# Fitting a nanobody to a MarR family regulator

A site that mixes charged and oily side chains poses a chemical problem: how can a binder shield the oily ones from water without leaving a buried charge unpartnered? Our target is a MarR family transcriptional regulator from Burkholderiaceae, possibly one domain of it, and our binder is a nanobody. All structures and outcomes here are computed, not measured.

Target sequence: MSAVQITPTQFSVVSALARMPDMTMAELAQAMVMERTTLVRVLQPLLRSGLVMAKLGGPCQRRLQLTLTEGGQTKLADALRHWQAAQEEFEAKFGRRQAASLRRELFRLTSE

Starting nanobody: ELQLVESGGGLVQAGGSLTVSCAASGDISDIDIMGWSRQAPGKERELVAEIIILGTITYADTVKGRFTISRDNAKNTLYLQMNSLKPEDTAMYYCAATTYAGGITRDHWGQGTQVTVSG

Computed backbone of the complex, before any changes:
Amino acid sequence: MSAVQITPTQFSVVSALARMPDMTMAELAQAMVMERTTLVRVLQPLLRSGLVMAKLGGPCQRRLQLTLTEGGQTKLADALRHWQAAQEEFEAKFGRRQAASLRRELFRLTSE
Amino acid sequence: ELQLVESGGGLVQAGGSLTVSCAASGDISDIDIMGWSRQAPGKERELVAEIIILGTITYADTVKGRFTISRDNAKNTLYLQMNSLKPEDTAMYYCAATTYAGGITRDHWGQGTQVTVSG
Repeated sequence: MSAVQITPTQFSVVSALARMPDMTMAELAQAMVMERTTLVRVLQPLLRSGLVMAKLGGPCQRRLQLTLTEGGQTKLADALRHWQAAQEEFEAKFGRRQAASLRRELFRLTSE
Repeated sequence: ELQLVESGGGLVQAGGSLTVSCAASGDISDIDIMGWSRQAPGKERELVAEIIILGTITYADTVKGRFTISRDNAKNTLYLQMNSLKPEDTAMYYCAATTYAGGITRDHWGQGTQVTVSG
């Protein structure tokens, strides 16, 4: 079982870093459409759990850059497998057309 | 504008302890790195300890095990706890912060606080 769950926002941040390693705080905040203070709060647990690493790079080694660790890459792969498995299980039980119909109905109910 | 104000320096005997503080105010949200550097008379300024906003800490080899850097986010204050002080630790201690905003890296310095270790 997964020992650590990540939130959807954390998943988005991890995914962004997988696509574009070595982003600065400003670049990641812009990519996430997120205030810097909010991004710091999202990143802190990812750093504590070892999924993301902050390092100094760029000219003179003074630019703070963020990158995904090997643990973070593994966690992302695991999260993607769980998402894929859940989607396949749901489709096997309800079919793709039925799943899409149910998803629309749930959206309508929650949007009220 | 970011402002850094050091305090807590003084005279202490060899083997003693002292804590210096740095209060940060103004545009503190852009700080990526905070730290302490020191400069003894006739010598170049040298890094003592630094903390990256997200928690990674680095120490100069000469102070490892004796000095501890920490930050109180509620007070926006950086601390340097100095234990087992030696005469060679005598220096002016400067608080520093590095900001990165708008594609520009800037270094900011306080005016310093004197630490003198006798004996």

Numbering is sequential along each chain and follows no antibody scheme. Each trial makes substitutions in the reference, the best nanobody so far.

## The CDR1 and CDR3 loops

Problem: The starting design has no reliable pose, so we cannot say what its Asp32 and Tyr100 touch. With Asp32Trp/Tyr100Thr, would predicted binding suffer?

Solution: Yes, it would, and the pose stays uncertain. CDR1 trades a charge for a ring while CDR3 loses a ring, and either could be responsible.

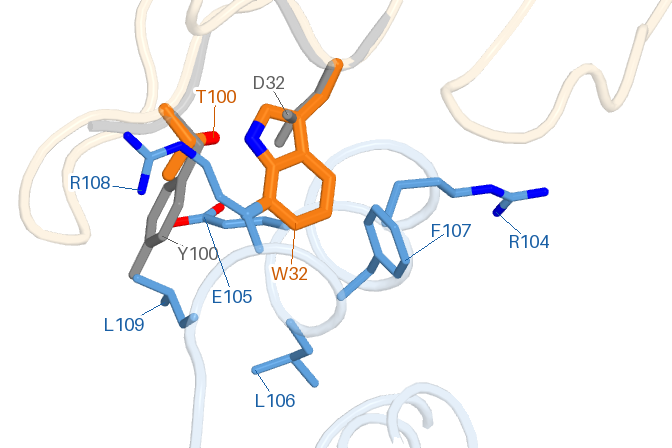
Asp32Trp/Tyr100Thr, overlaid in the new pose, with old side chains gray, new ones orange and target residues Arg104 to Leu109 blue. Each close-up shows one of several predicted models, with close polar atoms joined by dashes; the description keeps to bonds found in a majority of the models.

Problem: Ile33Asp puts a charge at a hydrophobic CDR1 position with unknown partners. Is the computed effect on affinity positive, negative or null?

Solution: Negative. With neither design reliably placed, contacts cannot tell us why.

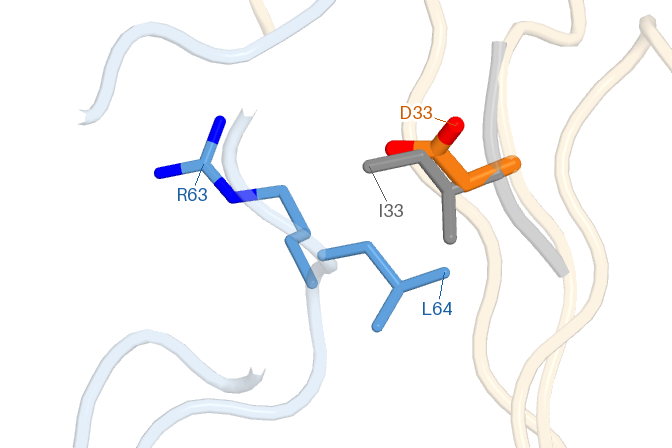
Ile33Asp, overlaid in the new pose, with target Arg63 and Leu64.

Problem: Ile31Thr/Thr98Arg makes CDR1 more polar and CDR3 more positive, again where contacts are unknown. Would modelled binding remain the same?

Solution: No, it would decrease. No dependable pose emerges to explain the loss, and the start remains the reference.

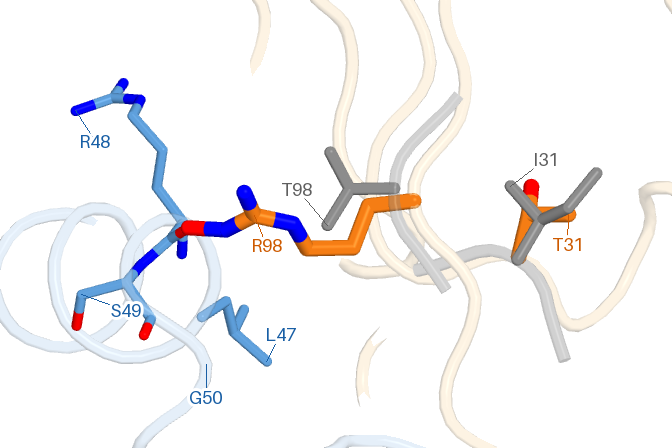
Ile31Thr/Thr98Arg, overlaid in the new pose, with target Leu47 to Gly50.

## Around the target's arginines

Problem: Asp30Tyr/Thr58Asn alters CDR1 and CDR2 at residues with no assignable partners. Is this version predicted to bind better than the reference?

Solution: Yes, it is, and it becomes the reference. A credible pose appears, with binder Tyr30 grazing target Arg36 and binder Asn58 making no lasting contact. Such sparse contacts do not explain the gain.

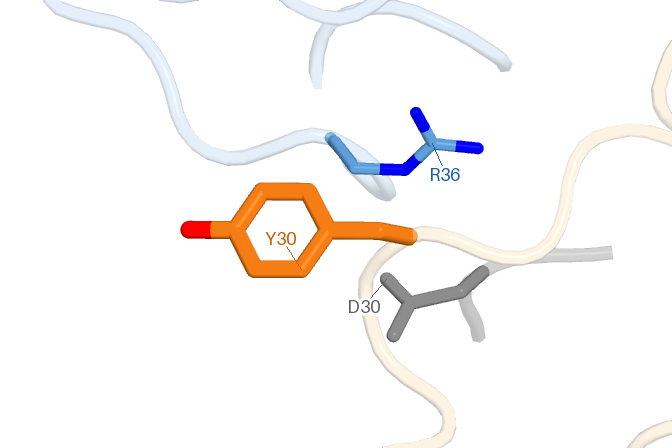
Asp30Tyr beside target Arg36.

Problem: In this pose, binder Thr98 hydrogen-bonds to target Arg62. What is the likely effect of Thr98Val?

Solution: A predicted loss in binding, and the pose becomes uncertain. Valine has nearly threonine's shape but no hydroxyl, so the hydrogen bond probably matters here.

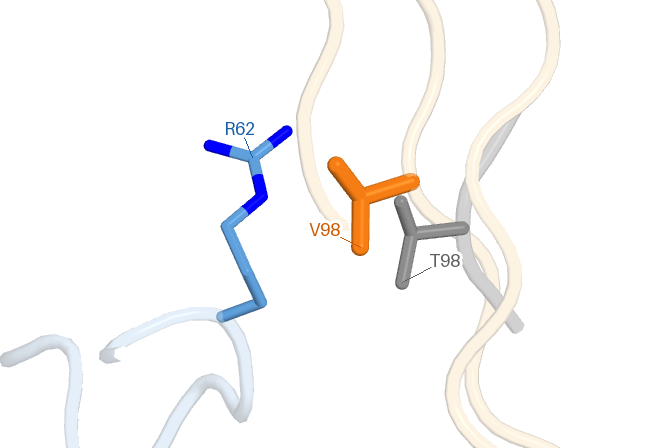
Thr98Val beside target Arg62.

Problem: Binder Thr56 has no steady partner, while Tyr100 rests against the target's Thr24 and Arg63. With Thr56Ile/Tyr100Asp, would predicted binding suffer?

Solution: No, it would improve greatly, and both substitutions are kept. Ile56 brushes target Ala54, and Asp100 touches and hydrogen-bonds to target Thr24. Binder Thr98 now packs against target Arg62, and the binder's Gly103 backbone hydrogen-bonds to target Arg63. An acid plausibly suits this basic neighborhood, though the two substitutions are not separated.

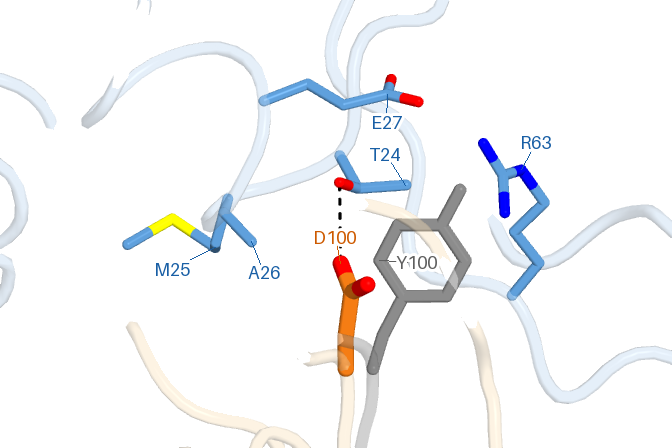
Tyr100Asp with target Thr24 to Glu27 and Arg63.

## The hydrophobic patch and its borders

Problem: In CDR2, Leu54 nestles among target Met25, Val40, Leu43 and Leu47. Is the computed effect of Leu54Thr on affinity positive, negative or null?

Solution: Negative. Threonine retains only target Leu47, and is probably too short and polar to cover this helical patch.

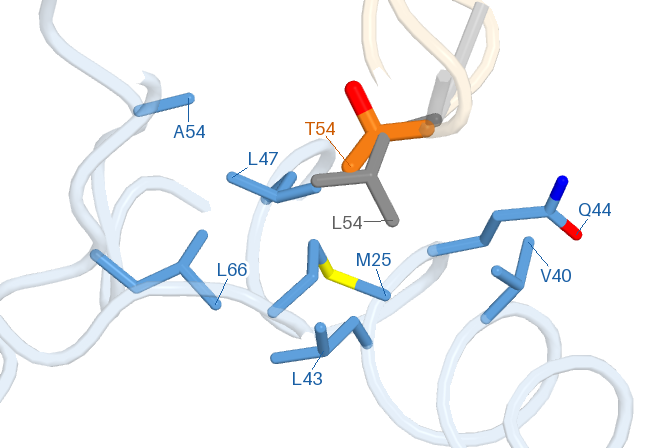
Leu54Thr with target Met25, Val40, Leu43 and Leu47.

Problem: Leu54Asp puts a carboxylate in place of that same leucine. If this were the only difference, would modelled binding remain the same?

Solution: No, it would fall sharply, leaving no trustworthy pose. Stripping water from a charge against oily side chains likely costs more than threonine's poor fit.

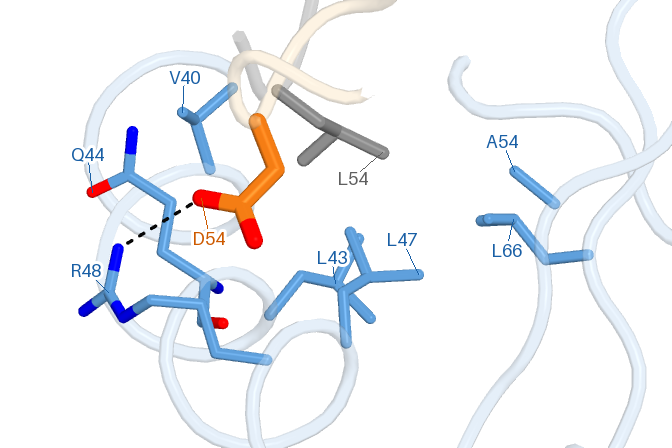
Leu54Asp with target Val40, Leu43, Gln44 and Leu47.

Problem: Binder Ile33 and Thr105 both lean on target Arg62. Is Ile33Tyr/Thr105Trp predicted to be a better binder than the reference?

Solution: No, a far poorer one, without a settled pose. Two large rings may crowd the arginine, although either alone might do the damage.

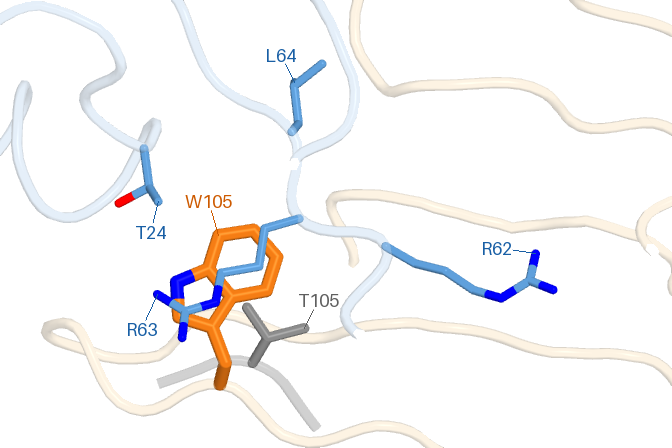
Thr105Trp with target Thr24, Arg62, Arg63 and Leu64.

Problem: Binder Tyr30 grazes target Arg36, and binder Asp100 hydrogen-bonds to target Thr24. What is the likely effect of Tyr30Asp/Asp100Tyr, which restores two starting residues?

Solution: A large predicted loss. Asp30 still grazes target Arg36 and Tyr100 lies against target Thr24 and Arg63, but the hydrogen bonds from binder positions 100 and 103 disappear. That points toward position 100 without isolating it.

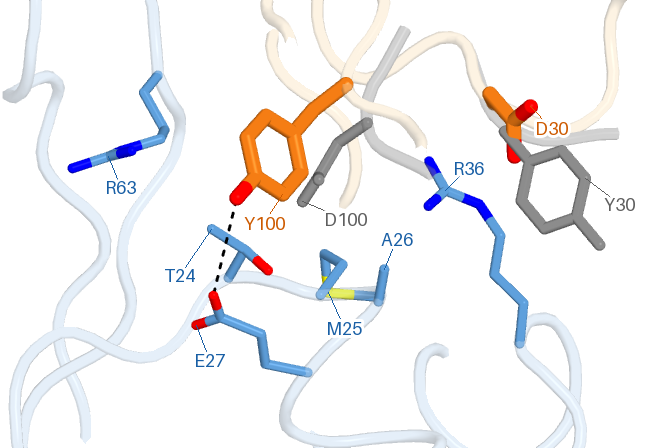
Tyr30Asp/Asp100Tyr with target Thr24, Arg36 and Arg63.

Problem: Binder Leu54 covers the hydrophobic patch, while Asp107 in CDR3 just reaches target Arg62. With Leu54Asp/Asp107Ser, would predicted binding suffer?

Solution: Yes, though less than with Leu54Asp alone. CDR2 appears to resettle: Asp54 and Ile53 make backbone hydrogen bonds to target Gln44, Ile53 meets target Leu64, and Ile56 meets target Leu47. Binder Ile33 leaves target Arg62. The new contacts apparently cannot replace leucine's packing. Ser107 still only skims that arginine, so why it softens the loss is unclear.

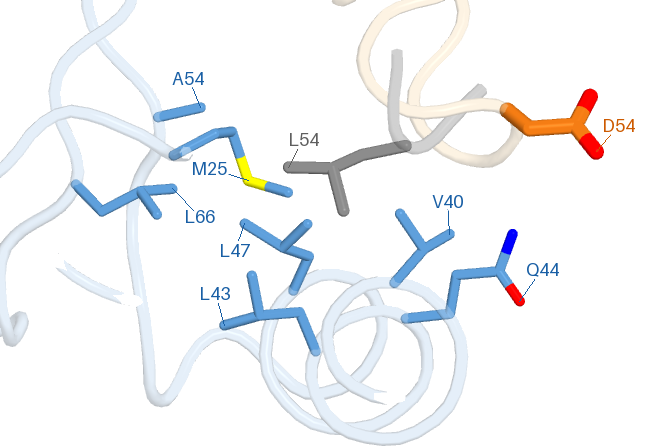
Leu54Asp with target Met25, Val40, Leu43, Gln44 and Leu47.

Problem: Binder Asp32 forms a salt bridge with target Arg36 and touches target Leu64, while binder Ile53 sits on target Val40. Is the computed effect of Asp32Trp/Ile53Gln positive, negative or null?

Solution: Strongly negative, with no reliable pose. Removing a charge pair and making a hydrophobic contact polar could each contribute.

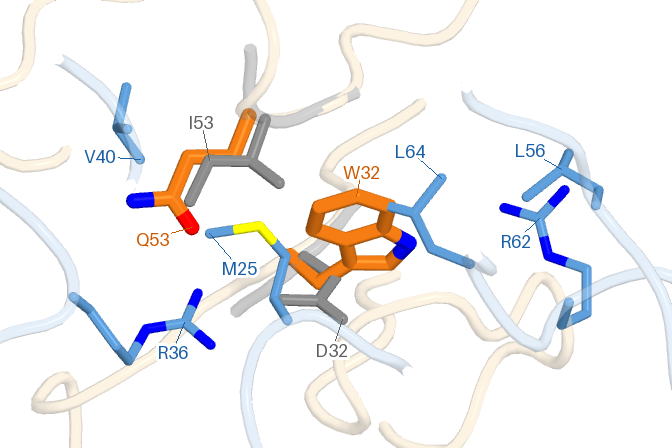
Asp32Trp/Ile53Gln, overlaid in the reference pose, with target Arg36, Val40 and Leu64.

Problem: Now take Ile53Ser alone, shrinking the side chain that covers target Val40. Would modelled binding remain the same?

Solution: No, it would drop steeply, even though serine hydrogen-bonds to target Arg36. A polar contact seems a poor exchange for nonpolar packing here.

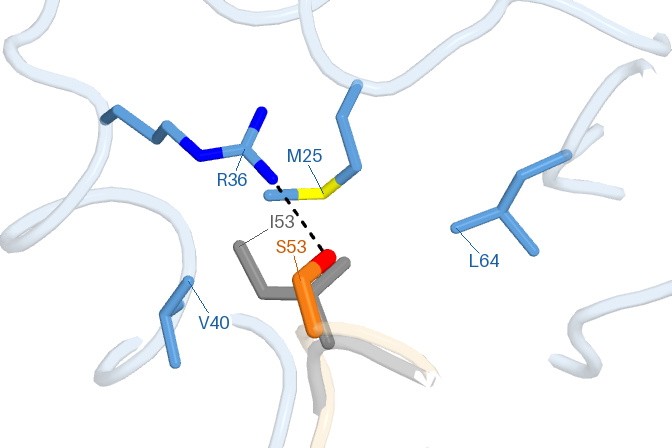
Ile53Ser with target Met25, Arg36, Val40 and Leu64.

## Along the target's strands

Problem: Binder Ser29 makes a backbone hydrogen bond to target Arg36, and Glu50 in CDR2 forms a salt bridge with target Arg62. Is Ser29Asp/Glu50Trp predicted to bind better than the reference?

Solution: No, far more weakly, and its placement is uncertain. Replacing the arginine's acidic partner with a bulky ring is a plausible cause, but Asp29 may share the blame.

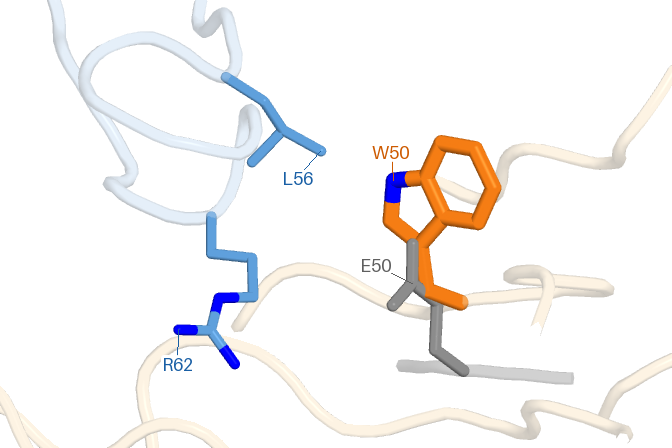
Glu50Trp with target Leu56 and Arg62.

Problem: The binder's Gly103 backbone hydrogen-bonds to target Arg63, and its Asp107 only just reaches target Arg62. What is the likely effect of Gly103Ala/Asp107Glu?

Solution: A predicted gain, giving a new reference. Glu107 packs against target Arg62 and forms a salt bridge with it, probably helped by its extra methylene. Ala103 merely brushes target Arg63, but that arginine gains a salt bridge from binder Asp100 and hydrogen bonds from binder Thr105 and the Gly102 backbone. These apparently outweigh binder Ile33's lost packing with target Arg62 and Asp100's lost hydrogen bond to target Thr24. Neither substitution can claim sole credit.

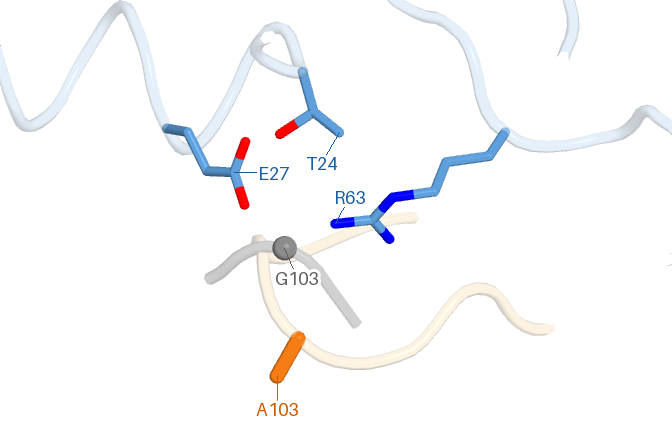
Gly103Ala with target Thr24, Glu27 and Arg63.

Problem: Ile52 in CDR2 lies against target Leu64. With Ile52Asn, would predicted binding suffer?

Solution: No, it would actually improve, and Asn52 joins the reference. It keeps the leucine contact, while binder Ile33 leaves target Leu56 and binder Thr105 loses its hydrogen bond to target Arg63. The contacts do not account for this gain.

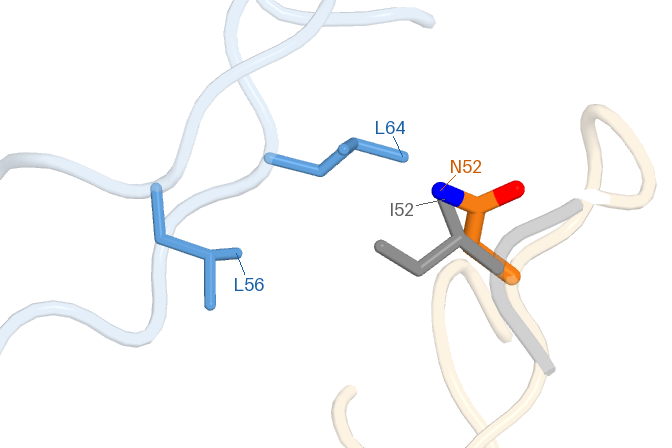
Ile52Asn with target Leu56 and Leu64.

Problem: Binder Asp100 touches target Thr24 and pairs with the charge of target Arg63. Is the computed effect of Asp100Trp positive, negative or null?

Solution: Strongly negative, and the pose becomes unreliable. Together with the tyrosine comparisons, this suggests that a small acid fits here better than an aromatic ring.

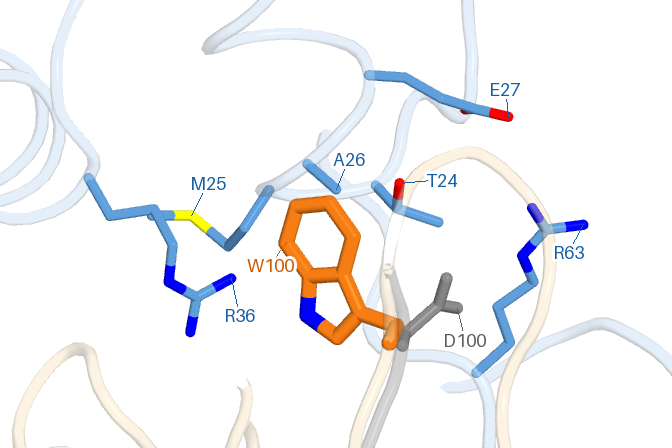
Asp100Trp, overlaid in the reference pose, with target Thr24, Glu27 and Arg63.

Problem: Binder Asn52 contacts target Leu64, and the binder's Gly102 backbone hydrogen-bonds to target Arg63. With Asn52Phe/Gly102Glu, would modelled binding remain the same?

Solution: No, it would decrease greatly. Phe52 reaches both Leu56 and Leu64 on the target, but Glu102 finds no lasting partner. Glycine may permit a backbone shape that glutamate disfavors, though the ring could also be at fault.

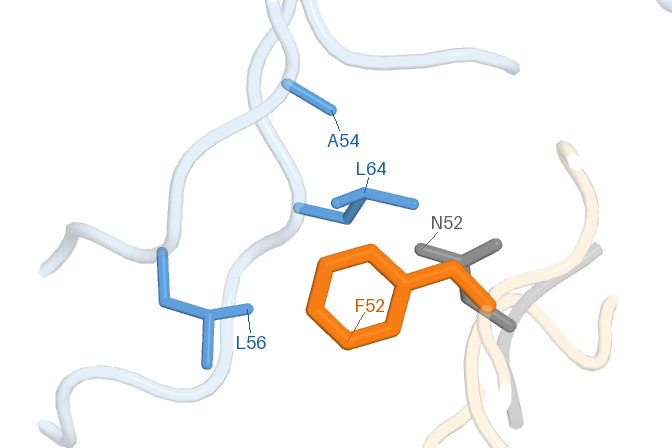
Asn52Phe with target Ala54, Leu56 and Leu64.

## The whole interface

The best design is the reference reached with Ile52Asn, carrying Asp30Tyr/Ile52Asn/Thr56Ile/Thr58Asn/Tyr100Asp/Gly103Ala/Asp107Glu. Its interface is confidently modelled, and it is predicted to bind far better than the start.

Final nanobody: ELQLVESGGGLVQAGGSLTVSCAASGDISYIDIMGWSRQAPGKERELVAEINILGIINYADTVKGRFTISRDNAKNTLYLQMNSLKPEDTAMYYCAATTDAGAITREHWGQGTQVTVSG

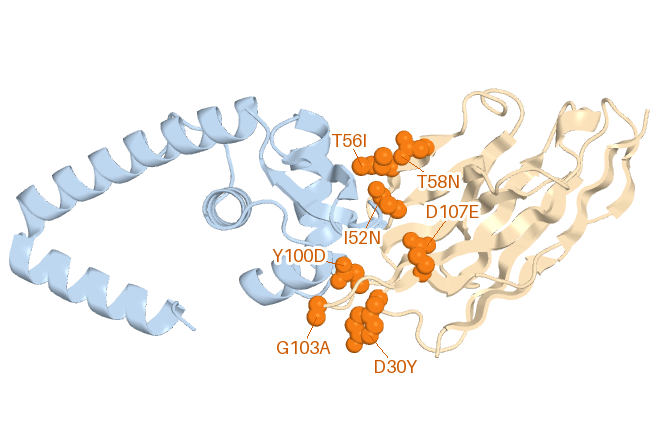
The final complex, with the target pale blue, the binder pale orange and side chains that differ from the start as orange spheres.

What does this target want? On its helices, the predictions favor aliphatic side chains: binder Ile53 and Leu54 together cover target Met25, Val40, Leu43 and Leu47. Around them, they favor an acid for each contacted arginine: binder Asp32 for target Arg36, Glu50 and Glu107 for target Arg62, and Asp100 for target Arg63.

Smaller contacts complete the modelled fit. Binder Ile31 and Gly102 make backbone hydrogen bonds to target Arg36 and Arg63 respectively, binder Thr98 and Thr105 rest on target Arg62, and binder Asn52 meets target Leu64.

The predictions argue against polar or charged residues at binder positions 53 and 54, valine at 98 and a large ring at 100. Less certainly, since these come only in paired substitutions, they also discourage replacing Gly102 or placing aromatic bulk at 32, 33, 50, 52 or 105.